# Design review: a nanobody against a Lamiales DNA helicase

The starting design is a 126-residue nanobody (VHH) that sits against a DNA helicase from Lamiales, mostly on strands and loops near the N-terminus of the sequence below, which may represent a single domain. Every structure and binding effect described here is computed, and none is measured.

Target sequence: MKTKIRKYEVAVNSHELYGVFVDDEEIETLVTCYPTSVNDWINNTEALNECRLHRLIVGLDVEWRPTFKANSIQPLATLQLCVGKSCLIFQIIHAKRIPSQLKKFLGDPDYTFVGVGIENDVRKLRNDYGLKVADTRDLRSWAAKELDRKELGRSSLKVLAGEVLGEDLAKPTNITLSSWDNRSLTKAQVSYACLDAYFSFEIGRQLSAWY

Starting design: EVQLVESGGGLVQAGGSLRLFCAASGFTFSSSTMAWLRQAPGKRREWVADIDYDGDTFYADSVKDRFTISRDNAKNTVSLQMNSLKPEDTAIYFCARQRPLLFFTPRTGEELFAYWGQGTQVTVSS

A model of the two together, with the target as the first chain:
């Protein structure tokens, strides 16, 4: 698997726009801390997927600043949402308010939010920002059931990407442990965050097609 | 007014090298993505290479490992070093600037770029 990232020049300052490429396939990636840009991404995503909203699969992931202190509280810095080849990276820690469409989107019982260890992410979203996610599915248990392989119930996103998609997802420690609460994300951080949400989406989509 | 002036073209034997230059004015060069496109006789203009304002470079498969795009923000220039030239590289080469986007990424590299000059002819003989 070959990846690359392109940062596009944009005419506005409300968001950044990137292309995160996986084997020459572009994942359109919007990075913003502005509620209006989040609402626009959600509205566009729902419009593009109108025919499947009753069963929409959404890749969900989060990042926060790592700490060496066991009792230190670090709020979520970023929330990633991916549907198809469209990814949002919301720098929620820097937003002036929670977007109204985001509350509606996460709370829609027709949408299934998928990820590895997603219960912990959902708990942190509620604790840090009061956001409720109506319906979730952990990719580990889902893949274990659908493939009849109990060992997958404890696997990483990297392992699941290999087993379900045949893809080798890199998880570099220096990016994983980076400062996710900085106002500007590096290209490496954007690529990492996008790919985790995208592979969560794609694994979930593949598992749903098997059943 | 955006102006892009290409130079450095000419006639060269297959296997040879050329270096193209583009002088830019009328916009903030250091914050812009710059590109080279080319148009062979009877064909559509095709994207060759681009360089973003962070200095990251991207190449079409047909020129990868043979061509090198670079920029000099102090001189407002972008250049294209072309090595191991083939007759298929014969074209008019155009300098271009990325069109600033709003919300969506383009589907093709050709759609991404605007504002090119008259171009410079490169002819590669066998």

Residues are numbered sequentially along each chain, without an antibody numbering scheme.

The binder's CDR2 presents an acidic face to basic target residues. Binder D50 forms a salt bridge with target R6, while binder D52, D54 and D56 gather around target K187. Nearby, binder Y53 rests on target K7, and binder F58 on target I5 and R6.

In CDR3, R97 pairs with target E9, Q98 hydrogen-bonds to the E9 backbone, and L101 makes backbone-to-backbone hydrogen bonds with target E9 and A11. Farther along, binder F103 and F104 reach the target helix carrying D40, W41 and N44, and binder T105 hydrogen-bonds to target E26 and E28.

## Step 1: Y53->A and Q98->H

Y53->A with Q98->H is predicted to be strongly affinity-reducing, so the starting design remains the current lead.

In the lead, binder Y53 lies against target K7, and binder Q98 both touches target E9 and hydrogen-bonds to its backbone. The variant cannot be placed reliably, so its contacts are unknown. A rigid histidine ring may be unable to reproduce glutamine's hydrogen-bond geometry, but this step does not separate the mutations.

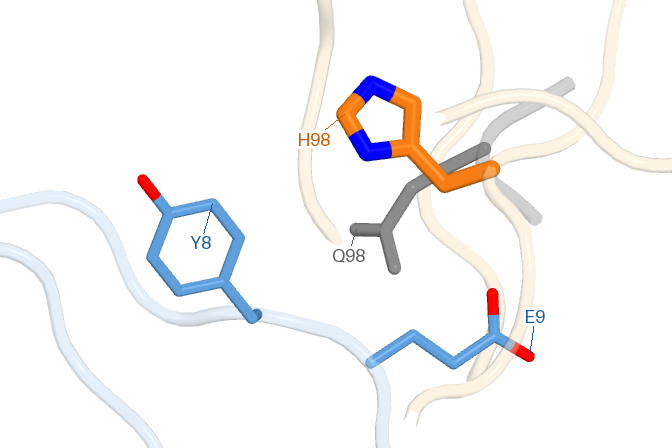
Binder Q98->H beside target Y8 and E9, with the old side chain in gray, the new one in orange and target residues in blue. Here and below, any dashes link polar atoms that lie close in one sampled model; a bond that most other predictions lack is treated as absent in the text.

## Step 2: D52->P

The D52->P variant is expected to bind less tightly than the current lead and is set aside.

Binder D52 forms a salt bridge with target K187, and with proline in its place the model finds no dependable binding orientation. Proline removes the negative charge and constrains the backbone, and either change could unsettle CDR2.

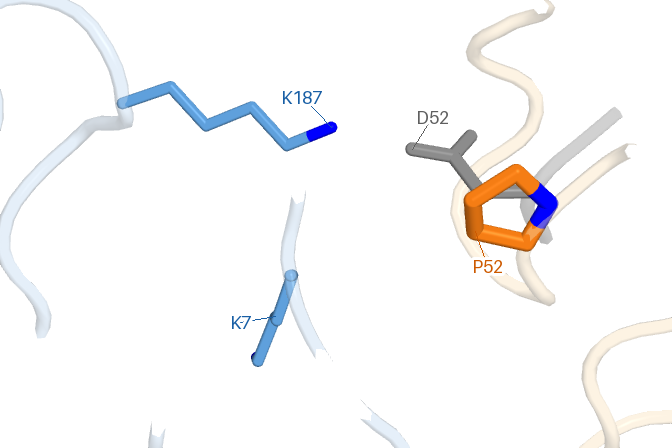
Binder D52->P with target K7 and K187.

## Step 3: T33->N and L102->I

Following T33->N and L102->I, the modelled complex is much more stable. This variant becomes the current lead.

In CDR1, T33 only grazes target E9, whereas N33 packs against it, hydrogen-bonds to it through the binder backbone, and also bonds to the backbone of target K7. In CDR3, I102 keeps leucine's backbone hydrogen bond to target H15 and adds packing on target V12. The longer amide plausibly reaches the target strand better, and isoleucine's branching may suit the neighboring valine, though neither can be credited alone.

The surrounding interface shifts too. Binder F58 gains contact with target F21, and binder Q98 and F104 with target Y8. Binder F104 leaves target N44, and binder T105 leaves target Y8 and L17.

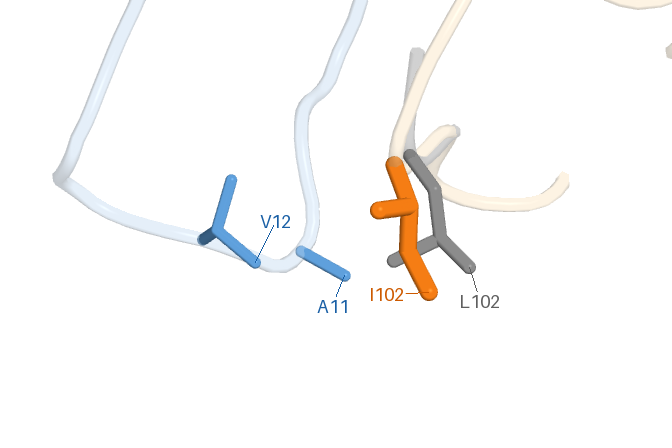
Binder L102->I with target A11 and V12.

## Step 4: D56->N

Versus the current lead, the D56->N variant is predicted to be the weaker binder, and D56 stays.

The aspartate's salt bridge with target K187 gives way to marginal contact with target I5 and K187. Binder D54 also stops packing on K187. Because asparagine is nearly the same size, the missing charge is the likely cause. Binder K64 moves away from the like-charged target K2, but that relief is apparently insufficient.

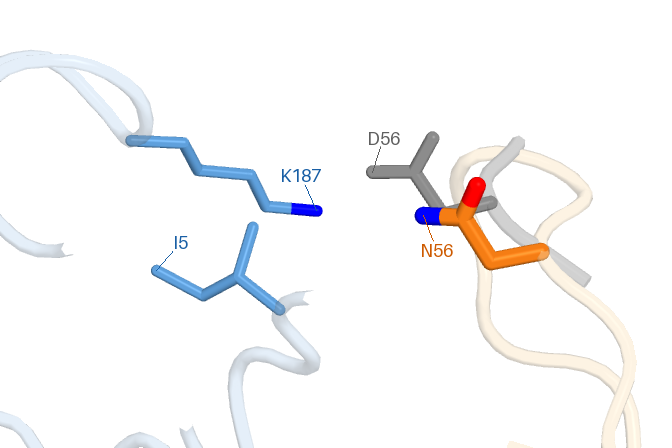
Binder D56->N with target I5 and K187.

## Step 5: R107->L

R107->L is computed to be affinity-neutral and is not carried forward.

In the lead, R107 of CDR3 hydrogen-bonds to target Y8 and forms a salt bridge with target E28. Leucine makes no lasting contact, and binder F103 loses its packing on target W41. These losses do not explain the unchanged result. Perhaps the arginine's interactions only just repay the cost of desolvating and ordering it.

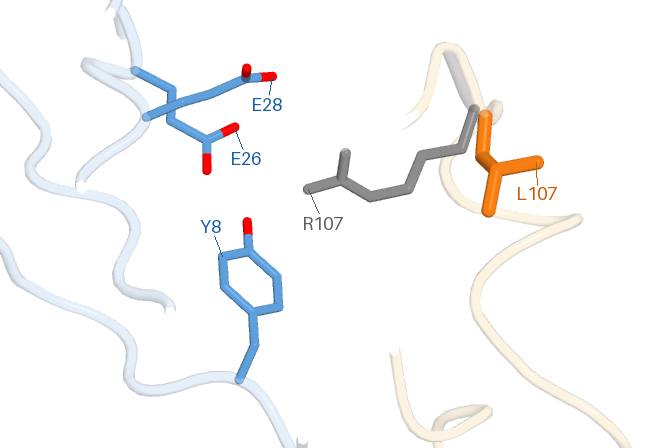
Binder R107->L with target Y8, E26 and E28.

## Step 6: N33->H and D54->E

The variant carrying N33->H and D54->E is predicted to bind far less tightly than the current lead. Neither mutation is kept.

Binder N33 hydrogen-bonds with target K7 and E9, while binder D54 packs and pairs with target K187. No trustworthy pose emerges for the variant. Both replacements are larger and glutamate preserves the charge, which suggests a problem of fit at one or both sites.

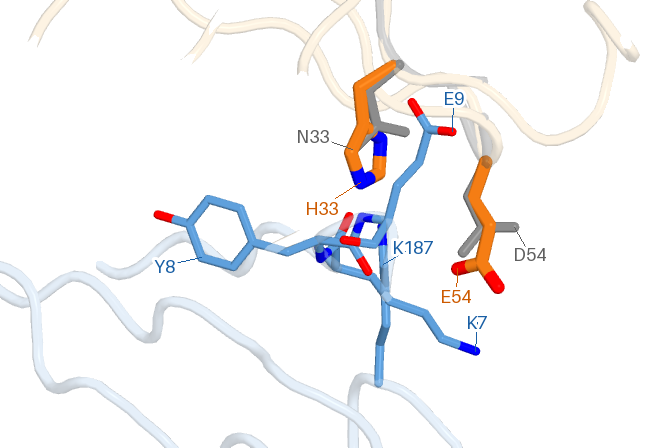
Binder N33->H and D54->E, laid onto the earlier design's pose, with target K7, Y8, E9 and K187.

## Step 7: S31->F

Following S31->F, the complex is expected to be about equally stable, and the lead is unchanged.

Serine and phenylalanine at this CDR1 position both just skim target E9. Binder Q98 loses its packing on target Y8 with little apparent consequence. The added ring seems to find no surface against which to bury itself.

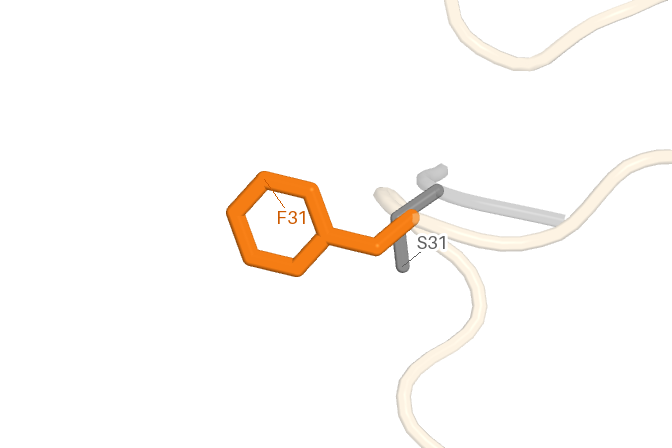
Binder S31->F, with no target residue near enough to be drawn.

## Step 8: P106->G

Compared with the current lead, the P106->G variant is modelled as the stronger binder. It becomes the lead, retaining N33 and I102.

Binder P106 has no persistent target contact, and G106 only brushes target E28. Binder F103 also loses its packing on target W41, so the contacts do not account for the gain. Glycine allows backbone angles that proline forbids, which may let CDR3 settle with less strain.

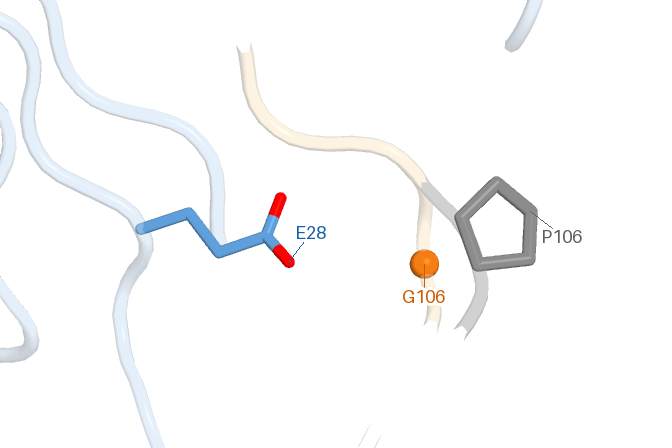
Binder P106->G with target E28.

## Step 9: R99->S

R99->S is predicted to be affinity-reducing, so the arginine stays.

Both residues at this CDR3 position make only glancing contact with target E9, leaving the loss unexplained by direct interactions. Arginine might support the loop's shape or attract the glutamate from a distance.

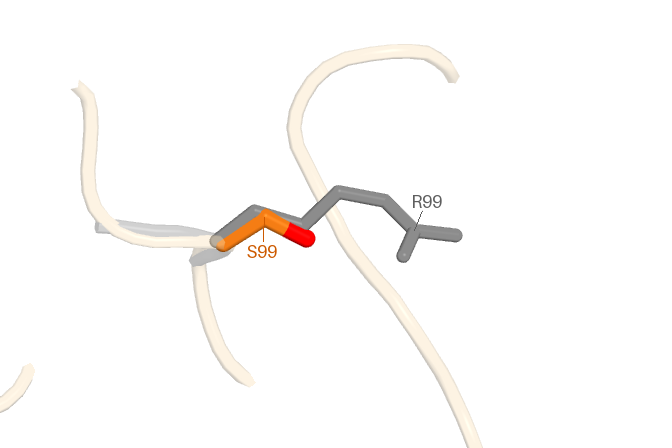
Binder R99->S, with no target residue close enough to show.

## Step 10: R97->N

The R97->N variant is computed to bind much less tightly than the current lead and is dropped.

Binder R97 forms a salt bridge with target E9 from the base of CDR3. Asparagine is short and neutral, and the variant has no well-defined placement on the target. This suggests that the charge pair helps anchor the loop.

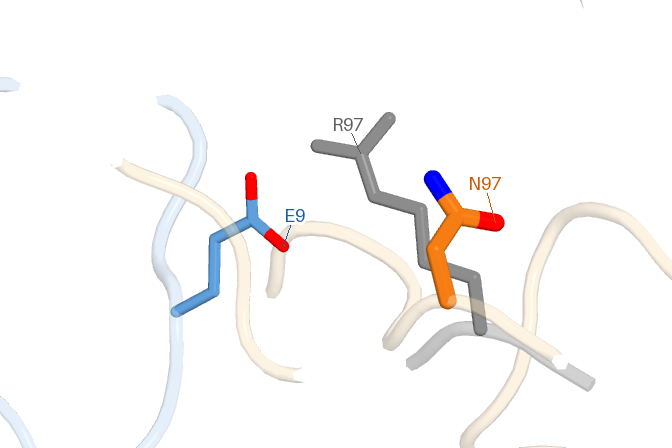
Binder R97->N with target E9.

## Step 11: N33->T and Y53->K

With N33->T and Y53->K, the predicted complex is less stable, and the lead stands.

Returning binder position 33 to threonine trades the hydrogen bonds with target K7 and E9 for faint contact. Binder Y53, which in this lead packs on and hydrogen-bonds to target K7, becomes a positive charge close to that lysine. Lost hydrogen bonds and repulsion are both plausible costs, and their shares cannot be separated.

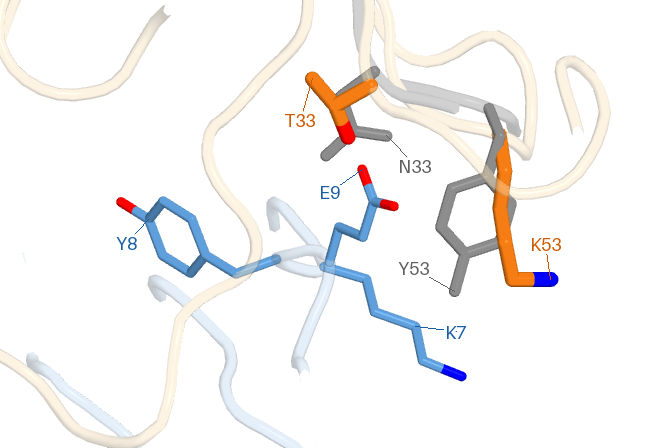
Binder N33->T and Y53->K with target K7, Y8 and E9.

## Step 12: D52->N and F58->T

Against the current lead, the variant with D52->N and F58->T is expected to be by far the weaker binder. It is not adopted.

Binder D52 links the backbone of target K7 to the charge of target K187, and binder F58 covers target K4, R6 and F21. The variant's pose is too uncertain to read. Neutralizing the aspartate and removing the ring could each weaken this side of the interface.

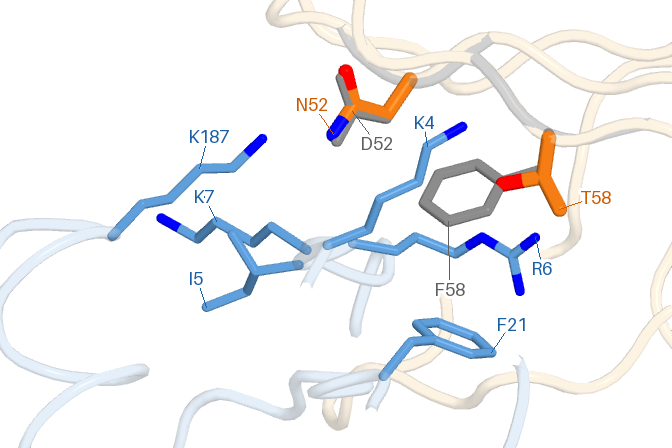
Binder D52->N and F58->T, laid onto the earlier design's pose, with target K4, I5, R6, K7, F21 and K187.

## Step 13: Q98->H

Q98->H alone is modelled as strongly affinity-reducing, and Q98 is retained.

The glutamine packs on target Y8 and E9 and hydrogen-bonds to the E9 backbone. With histidine, the binder again lacks a reliable pose. The site appears to need the reach and flexibility of glutamine's amide, and this mutation could be enough to explain step 1, although the background differs.

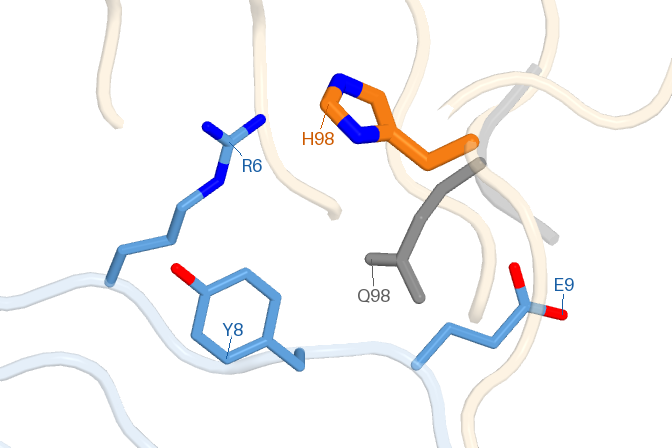
Binder Q98->H with target R6, Y8 and E9.

## Step 14: R97->H

The R97->H variant is predicted to bind far less tightly than the current lead, which keeps R97.

The salt bridge with target E9 dwindles to a slight touch. Histidine is shorter than arginine and mostly uncharged at neutral pH. Together with R97->N, this points to a need for a long, positive side chain.

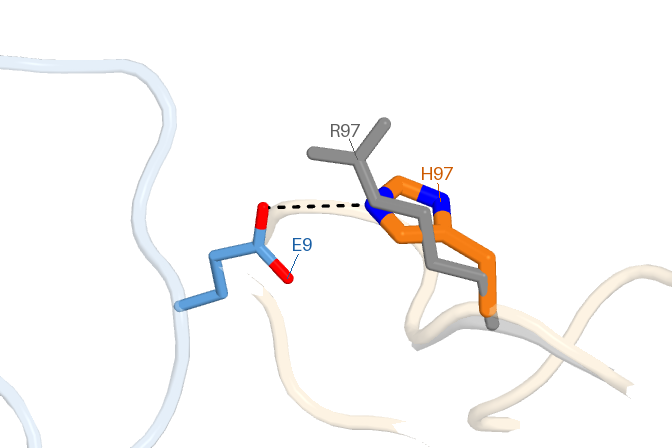
Binder R97->H with target E9.

## Step 15: F104->D

Following F104->D, the computed complex is less stable, so the mutation is discarded.

In the lead, F104 of CDR3 nestles against target Y8, L17, E28 and T29. Aspartate gives up that packing and brings a negative charge near E28, and both effects probably hurt. Binder F58 also loses target F21, and binder I102 loses target V12. New hydrogen bonds from binder T105 to target E28, and packing of binder L112 on target Y8, do not make up the difference.

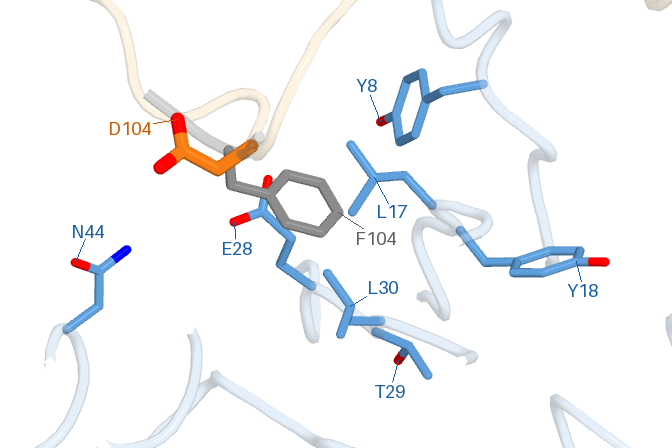
Binder F104->D with surrounding target residues, including Y8, L17, E28 and T29.

## Step 16: Y53->S

Versus the current lead, the Y53->S variant is predicted to be the stronger binder, and it takes over as lead.

Tyrosine's packing and hydrogen bond with target K7 disappear, and serine makes no sustained contact of its own. Elsewhere, binder F103 regains target W41. The local contacts do not explain the improvement, though a smaller side chain may let the whole binder seat more comfortably.

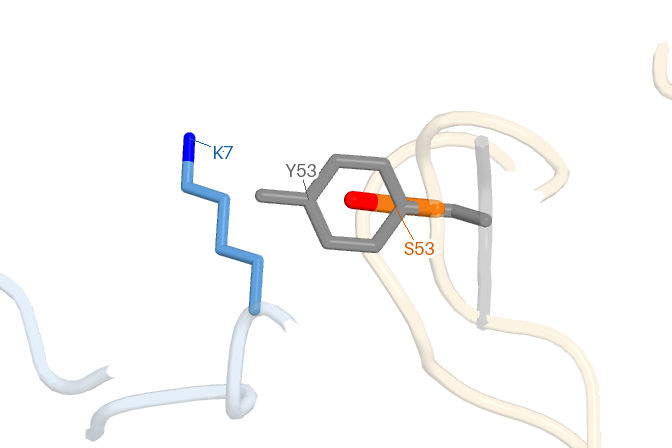
Binder Y53->S with target K7.

## The design carrying T33->N, Y53->S, L102->I and P106->G

The step 16 variant is the best overall, with far stronger predicted binding than the start and a confidently modelled interface.

Final design: EVQLVESGGGLVQAGGSLRLFCAASGFTFSSSNMAWLRQAPGKRREWVADIDSDGDTFYADSVKDRFTISRDNAKNTVSLQMNSLKPEDTAIYFCARQRPLIFFTGRTGEELFAYWGQGTQVTVSS

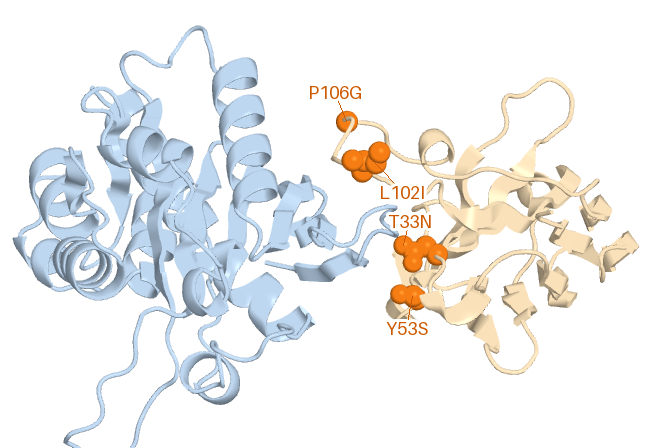
The whole final complex, with the target in pale blue, the binder in pale orange and side chains that differ from the start as orange spheres.

## What this target wants from a binder

The predictions favor a binder that hydrogen-bonds along the target from K7 to A11 and matches the neighboring charges. The clearest preferences are arginine at binder position 97, pairing with target E9, and glutamine at 98, reaching that residue's backbone. Asparagine at 33 and isoleucine at 102 are favored as a pair. Binder L101 also bonds to this stretch, though it is untested.

Target K187 favors acidic partners at binder positions 52, 54 and 56, with the cleanest evidence for D56. Binder F104 supplies aromatic packing around target Y8 and L17. Binder F58 and F103 cover other patches, and D50 pairs with target R6, but their individual contributions are not isolated.

Serine at binder position 53 and glycine at 106 are favored despite making little contact, and R99 is worth keeping. Hydrophobic replacements at 31 and 107 bring no predicted gain. The predictions argue against histidine at 97 or 98, proline at 52, neutralizing R97 or D56, and placing an acid at 104 beside target E28. Lysine at 53, next to target K7, is also suspect, although it appears only in a double mutation.